Design review of a minibinder against a bacterial tetratricopeptide repeat protein

The binder covered a patch of helices and adjoining loops on a bacterial tetratricopeptide repeat protein, a surface where aromatic side chains lay among lysines and an arginine. The binder was an 83-residue miniprotein that approached it with three helices.

Target sequence: MSTETHTNASEEPVQASVSLGVADLLKEGDGLAREKKWSEALERYRAAVAFEPANAHIHFLIGSCHFKLNEGPQAREALFRAVSLDPANEKIRTWIYRITGMYPGGQVPEA

Starting binder sequence: HLSEEEKIVAKGRKLLEKREELEKEEEEGGGEGAVFSPELAAILKKETDIFLDNYDYYISRIKNPKLREEFLEIHFELAKLAL

Structure prediction before any mutation:
Amino acid sequence: MSTETHTNASEEPVQASVSLGVADLLKEGDGLAREKKWSEALERYRAAVAFEPANAHIHFLIGSCHFKLNEGPQAREALFRAVSLDPANEKIRTWIYRITGMYPGGQVPEA
Amino acid sequence: HLSEEEKIVAKGRKLLEKREELEKEEEEGGGEGAVFSPELAAILKKETDIFLDNYDYYISRIKNPKLREEFLEIHFELAKLAL
């Protein structure tokens, strides 16, 4: 079955257009976050997550912004959503512990 | 002579002071009078990660309510700087 070298890639244009929108929003959000403009970064990340609601990384960025803004309940909600979407992600689990003192499932991990 | 819980809080307080100084220096681009080499900055950031990751151990050793409250404030501020 060596004939698979042709050519199923021509159907990407629509998906690429949607992906470029999210990528641009994330790039803008990241730039604003580097300038410590957390509320403005959050607006960009919220727009991005509307296109990719199951993207754990975007939910993590939203939670991080809320944490920087001292918005604890909103940070917790976003971080737990992120870990539910990517349960094996140790970075997300580490930051839930560091930020909330809690681990997913309501237990504080032993250190 | 400090108790164990006082030593934990003092360690955290000193770490926070240094970490805040590093953050300010990085925002200003180092400039005149810069204190932190890249190597020293990396060490300080690693020390911060270790401190944050010992949350359960430290909280179990701090019984005094005022020291516990101060510890939590230090931990929270370090976490914001590290994130």

All structures and changes in binding described here came from computation, not from experiment. A script chose the mutations, all in the binder, and each step was compared with the running best, initially the starting design.

Step 1, p.Glu27Trp, scored below the starting design. In the binder's first helix, Glu27 had rested against target Lys36 and formed a salt bridge with it. Tryptophan could not supply that negative charge, a likely cost, though the variant had no reliable placement on the target.

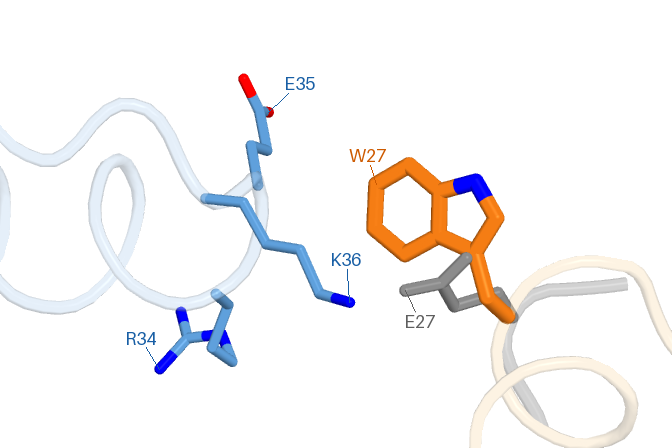
The p.Glu27Trp mutation overlaid on the earlier pose near target Lys36, with the old side chain gray, the new one orange and target residues blue. In every panel, a dashed line is a polar contact in that particular model; the text goes by what most predictions agree on, which may be fewer bonds.

Step 2 combined p.Asp49Trp, p.Asp56Leu and p.Ala79Leu, and was predicted to weaken binding greatly. In the second helix, Asp49 had paired with target Arg98, and Asp56 had lain against target Tyr97 and Val108. In the third, Ala79 had met target Phe67. Lost charge or added bulk could have been responsible, but the model gave no dependable complex to examine.

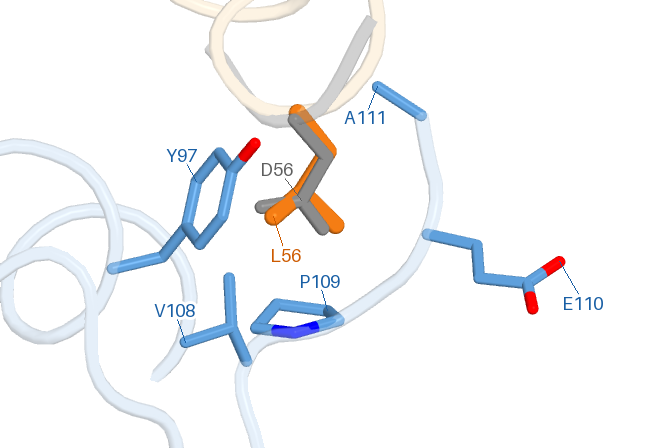
The p.Asp56Leu mutation overlaid on the earlier pose beside target Tyr97 and Val108.

Step 3, with p.Leu40Thr, p.Asp49Glu and p.Asp53Thr, was predicted to diminish binding. All lay in the second helix, where Leu40 had no lasting contact and both aspartates formed salt bridges with target Arg98. Lengthening one acid and removing the other may have disturbed that pairing, though the variant's position was uncertain.

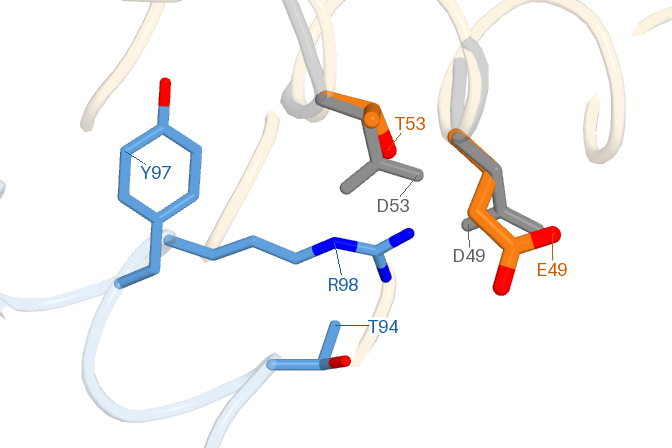
The p.Asp53Thr and p.Asp49Glu mutations overlaid on the earlier pose near target Tyr97 and Arg98.

In step 4, p.Glu27Ala, p.Tyr55Leu and p.Ala82Leu together scored below the starting design. Alanine gave up the charge facing target Lys36. Tyr55, in the second helix, had covered target Tyr97 and Gly101, while Ala82, in the third, had sat against target Trp95. No trustworthy arrangement emerged, and the loss could not be assigned to one mutation.

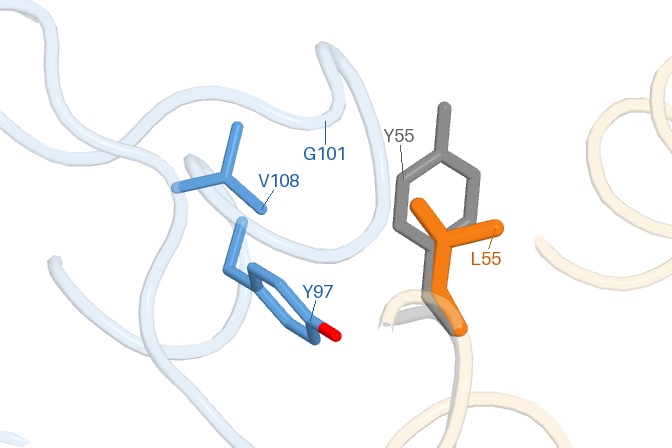
The p.Tyr55Leu mutation overlaid on the earlier pose near target Tyr97 and Gly101.

Step 5 introduced p.Glu23Asp, p.Asp53Asn and p.Asp56Asn, and was predicted to boost binding substantially. Asp23, in the first helix, kept the salt bridge to target Lys36. Asn53 traded its salt bridge with target Arg98 for a hydrogen bond and added a backbone hydrogen bond to target Tyr97. Asn56 stayed on Tyr97 and, in place of Val108, met target Gly101, bonding to its backbone. An amide can donate a hydrogen bond where a carboxylate cannot, which may have helped. The binder's terminal Leu83 also reached target Phe60. All three mutations entered the running best.

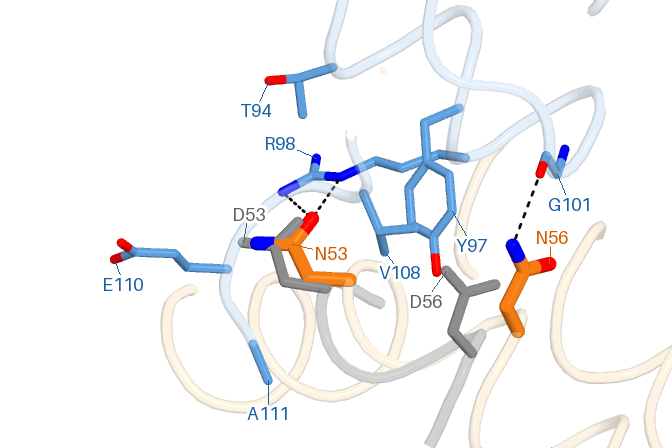
The p.Asp56Asn and p.Asp53Asn mutations with target Tyr97, Arg98 and Gly101.

Step 6, p.Leu52Met with p.Asn53Glu, scored far below the running best. Both second-helix positions had touched target Arg98, Leu52 by packing and Asn53 by hydrogen bonding. The longer, more flexible replacements may have fitted poorly there, but the complex was too uncertain to confirm it.

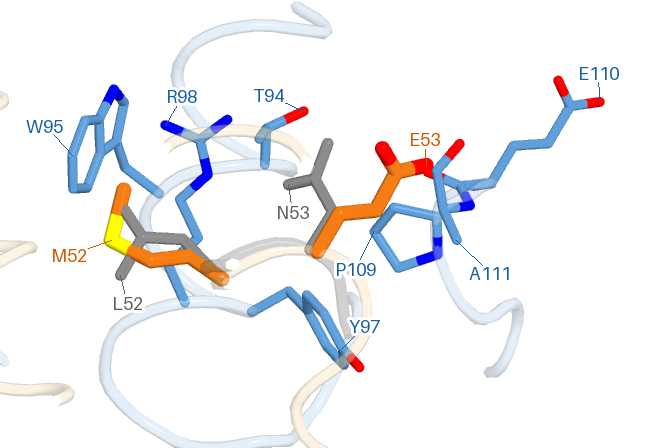
The p.Asn53Glu and p.Leu52Met mutations overlaid on the earlier pose near target Trp95, Tyr97 and Arg98.

Step 7 paired p.Asn53Tyr with p.Tyr55Ala and was predicted to weaken binding sharply. A large ring replaced the small amide beside target Arg98, while a methyl group replaced the ring covering target Tyr97. Crowding and lost packing were both plausible, with no credible pose to distinguish them.

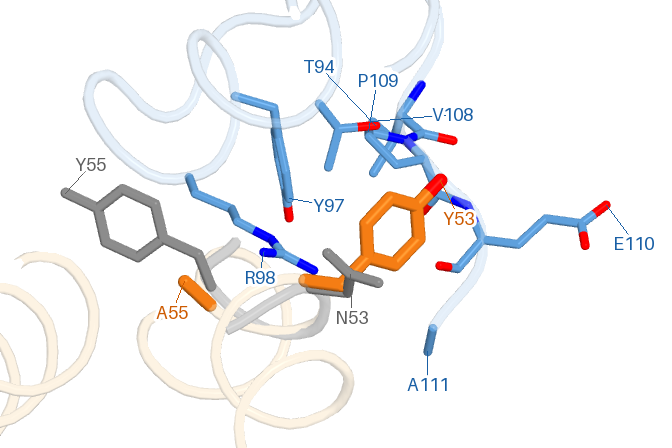
The p.Tyr55Ala and p.Asn53Tyr mutations overlaid on the earlier pose near target Tyr97 and Arg98.

For step 8, p.Leu52Val and p.Phe76Trp were predicted to diminish binding greatly. Valine shortened the side chain lying against target Arg98 and was less suited to a helix. Tryptophan enlarged the third-helix ring that had nestled against target Phe67 and Ile99. Either might have spoiled the fit, and the binder could not be placed reliably.

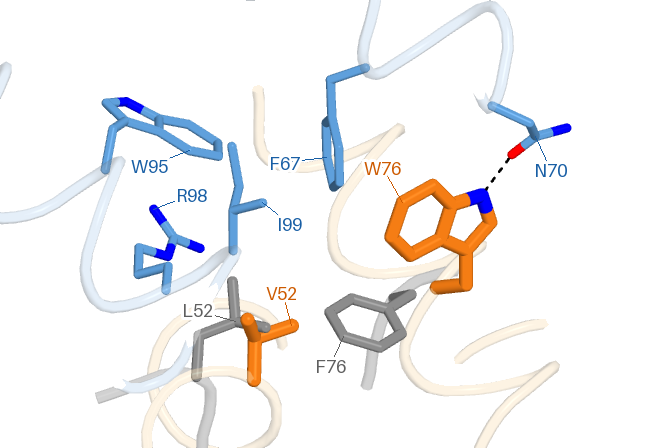
The p.Phe76Trp and p.Leu52Val mutations near target Phe67, Arg98 and Ile99.

Step 9, p.Tyr55Leu with p.Phe76His, scored above the running best. Leu55 left target Gly101 but still packed against Tyr97 and made a backbone hydrogen bond to it. His76 left target Ile99, kept Phe67 and gained a hydrogen bond to target Asn70, as a polar ring could. Binder Glu27 also packed against target Lys36 again. Both mutations were carried forward, with their separate contributions unknown. Leu55 had appeared in step 4 too, so that loss had not ruled it out.

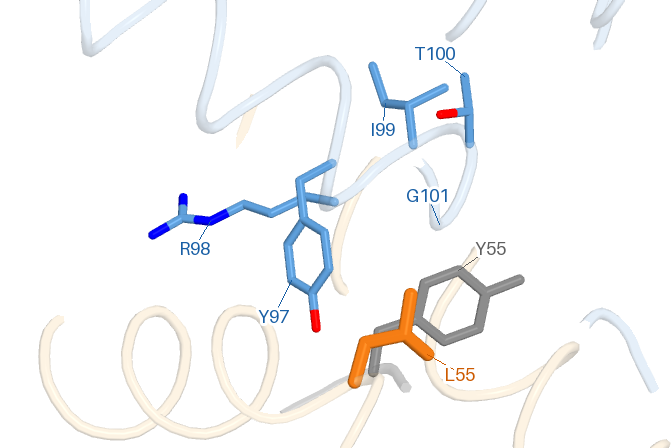
The p.Tyr55Leu mutation beside target Tyr97 and Gly101.

Step 10, p.Asn56Asp alone, was predicted to weaken binding. Aspartate retained the packing and backbone hydrogen bond with target Tyr97 but lost contact with target Val108, and binder Glu27 no longer packed against target Lys36. Since the two side chains were nearly the same size, this suggested that the site preferred a neutral amide to a charge, consistent with step 5.

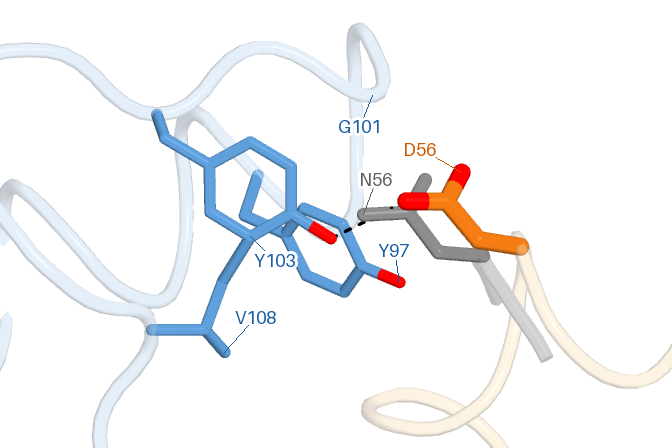
The p.Asn56Asp mutation with target Tyr97, Gly101 and Val108.

In step 11, p.Arg68Met scored far below the running best. Binder Arg68, in the third helix, had made no persistent contact with the target, and the variant lacked a dependable pose. The contacts did not explain the loss.

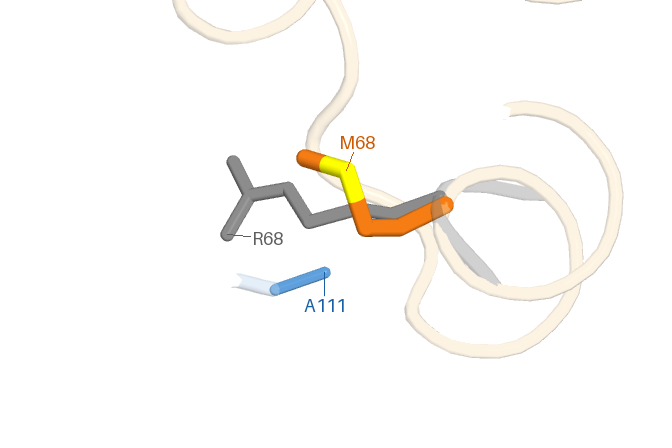
The p.Arg68Met mutation overlaid on the earlier pose near target Ala111.

Step 12, p.Asp49Glu alone, was predicted to diminish binding markedly. Glutamate still touched target Arg98 but no longer formed the salt bridge, and binder Leu55 lost its packing against target Tyr97. The charge was unchanged, so the extra methylene had probably put the carboxylate out of position. The same mutation may have contributed to the loss in step 3.

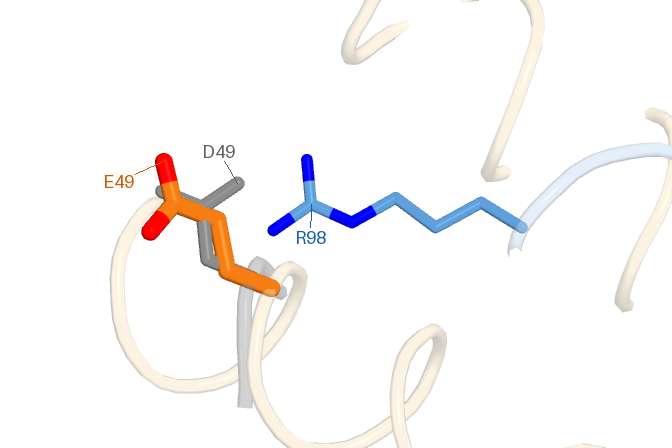
The p.Asp49Glu mutation beside target Arg98.

Step 13 brought together p.Glu27Asp and p.Ala79Glu, and scored well below the running best. The first shortened an acid paired with target Lys36. The second put a charge where a methyl group had met the nonpolar ring of target Phe67. Both were plausible liabilities, but the modelled complex was unreliable.

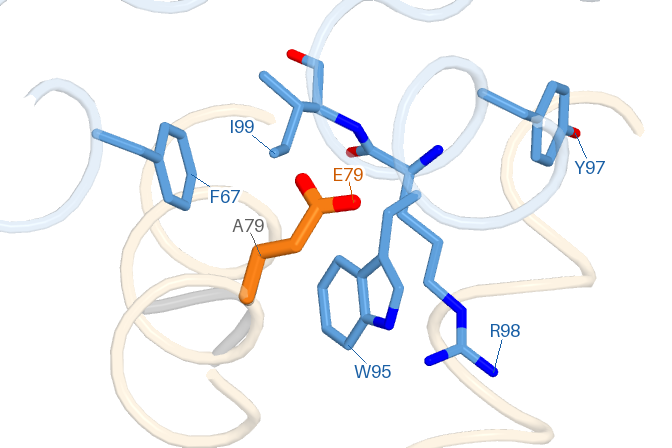
The p.Ala79Glu mutation overlaid on the earlier pose near target Phe67 and Trp95.

With p.Leu81Tyr, step 14 was predicted to weaken binding severely. Leu81, in the third helix, had only grazed target Lys68, too little to explain the result. The larger ring might have disturbed the binder's own packing, though no convincing pose was available to check.

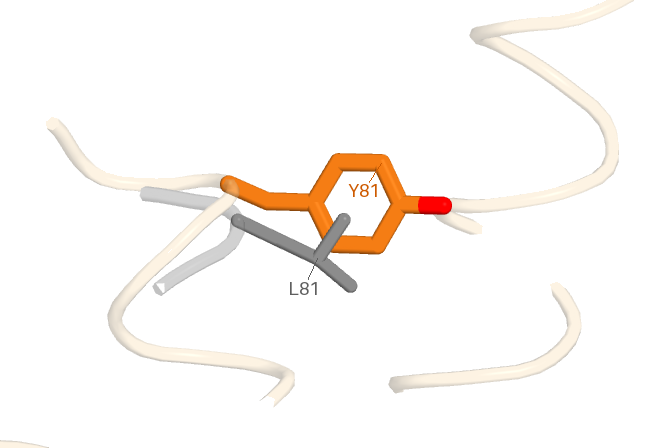
The p.Leu81Tyr mutation, with no target residue near enough to be drawn.

Step 15 combined p.His75Asp, p.His76Leu and p.Ala82Tyr, and scored far below the running best. In the third helix, His75 had hydrogen bonded to the backbone of target Arg98, His76 had engaged target Phe67 and Asn70, and Ala82 had met target Trp95. The mutations probably sacrificed hydrogen bonds and may have crowded Trp95, but the binder's placement was left unresolved.

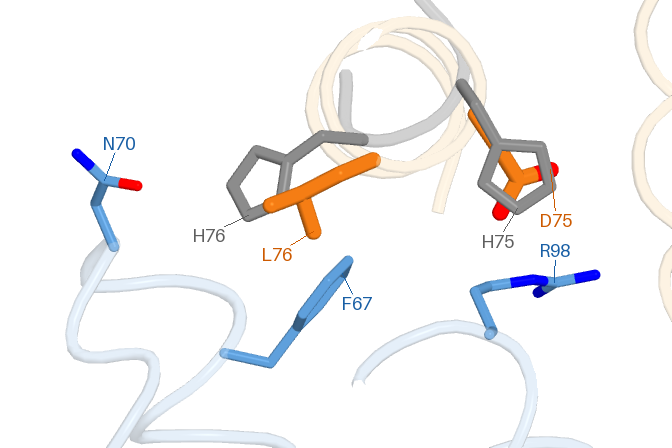
The p.His76Leu and p.His75Asp mutations near target Phe67, Asn70 and Arg98.

Step 16, p.Asn53Asp, was predicted to strengthen binding. Restoring the original aspartate turned a hydrogen bond with target Arg98 back into a salt bridge and recovered a backbone hydrogen bond to target Tyr97. A short acid appeared to suit the arginine, suggesting that the gain in step 5 had come from the other mutations. Asp53 joined the running best.

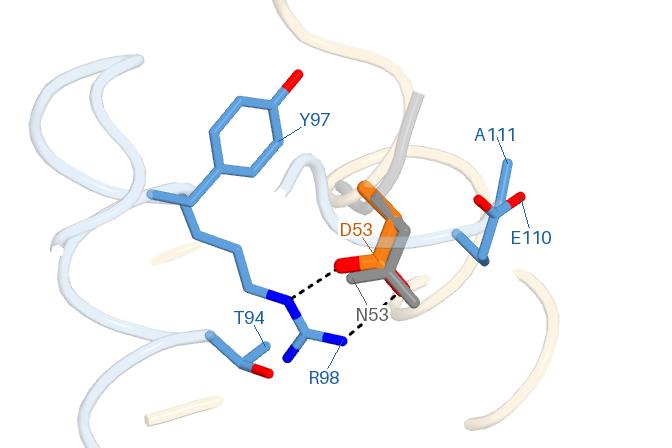
The p.Asn53Asp mutation with target Tyr97 and Arg98.

Step 17, p.Glu28Ala with p.Asp53Asn, scored about level with the running best. Position 28, in the first helix, had no stable target contact in either form. Asn53 exchanged the salt bridge for a hydrogen bond to target Arg98, kept its bond to Tyr97, touched target Pro109 and bonded to the backbone of target Glu110. Binder Ile50 also reached target Ala111. These additions may have offset the lost charge. Neither mutation was kept.

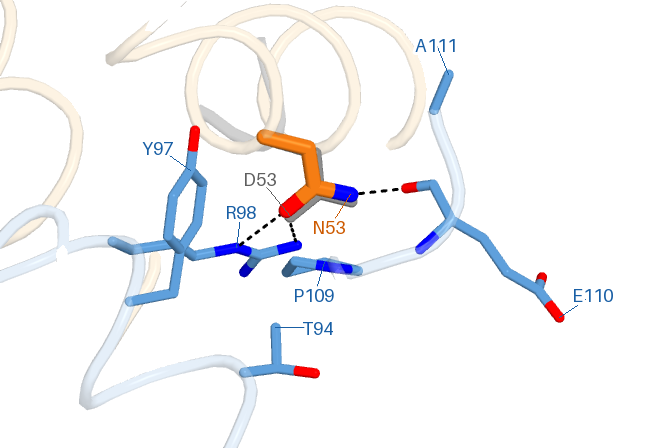
The p.Asp53Asn mutation with target Arg98, Pro109 and Glu110.

The best design overall came from step 16. It carried p.Glu23Asp, p.Tyr55Leu, p.Asp56Asn and p.Phe76His, scored far above the start and had a confidently predicted interface.

Final binder sequence: HLSEEEKIVAKGRKLLEKREELDKEEEEGGGEGAVFSPELAAILKKETDIFLDNLNYYISRIKNPKLREEFLEIHHELAKLAL

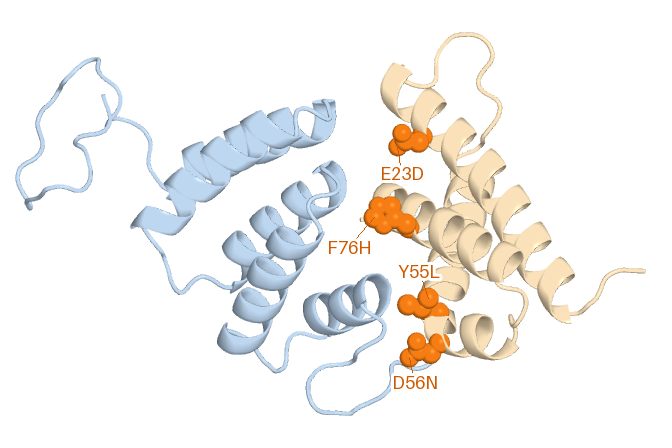
The whole final complex, with the target pale blue, the binder pale orange and the side chains that differ from the start as orange spheres.

For this target, the predictions favored short acids around its Arg98: aspartate rather than glutamate at binder position 49, and aspartate at 53, where asparagine was a close alternative. Binder Leu52 and His75 completed that site. Target Lys36 was served by binder Asp23 and Glu27, and target Tyr97 by a hydrophobic Leu55 and a neutral Asn56. Across target Phe67, Asn70 and Trp95, the favored design placed a polar ring at binder position 76, alanines at 79 and 82, Lys80 for packing and hydrogen bonding, and a hydrophobic Leu83.

The predictions disfavored a negative charge at binder position 56, a longer acid at 49, and p.Arg68Met and p.Leu81Tyr, despite little target contact at those two positions. They also argued against replacing Glu27 or Leu52 and against enlarging positions 53, 76, 79 or 82, although most of that evidence came from combined mutations with uncertain poses.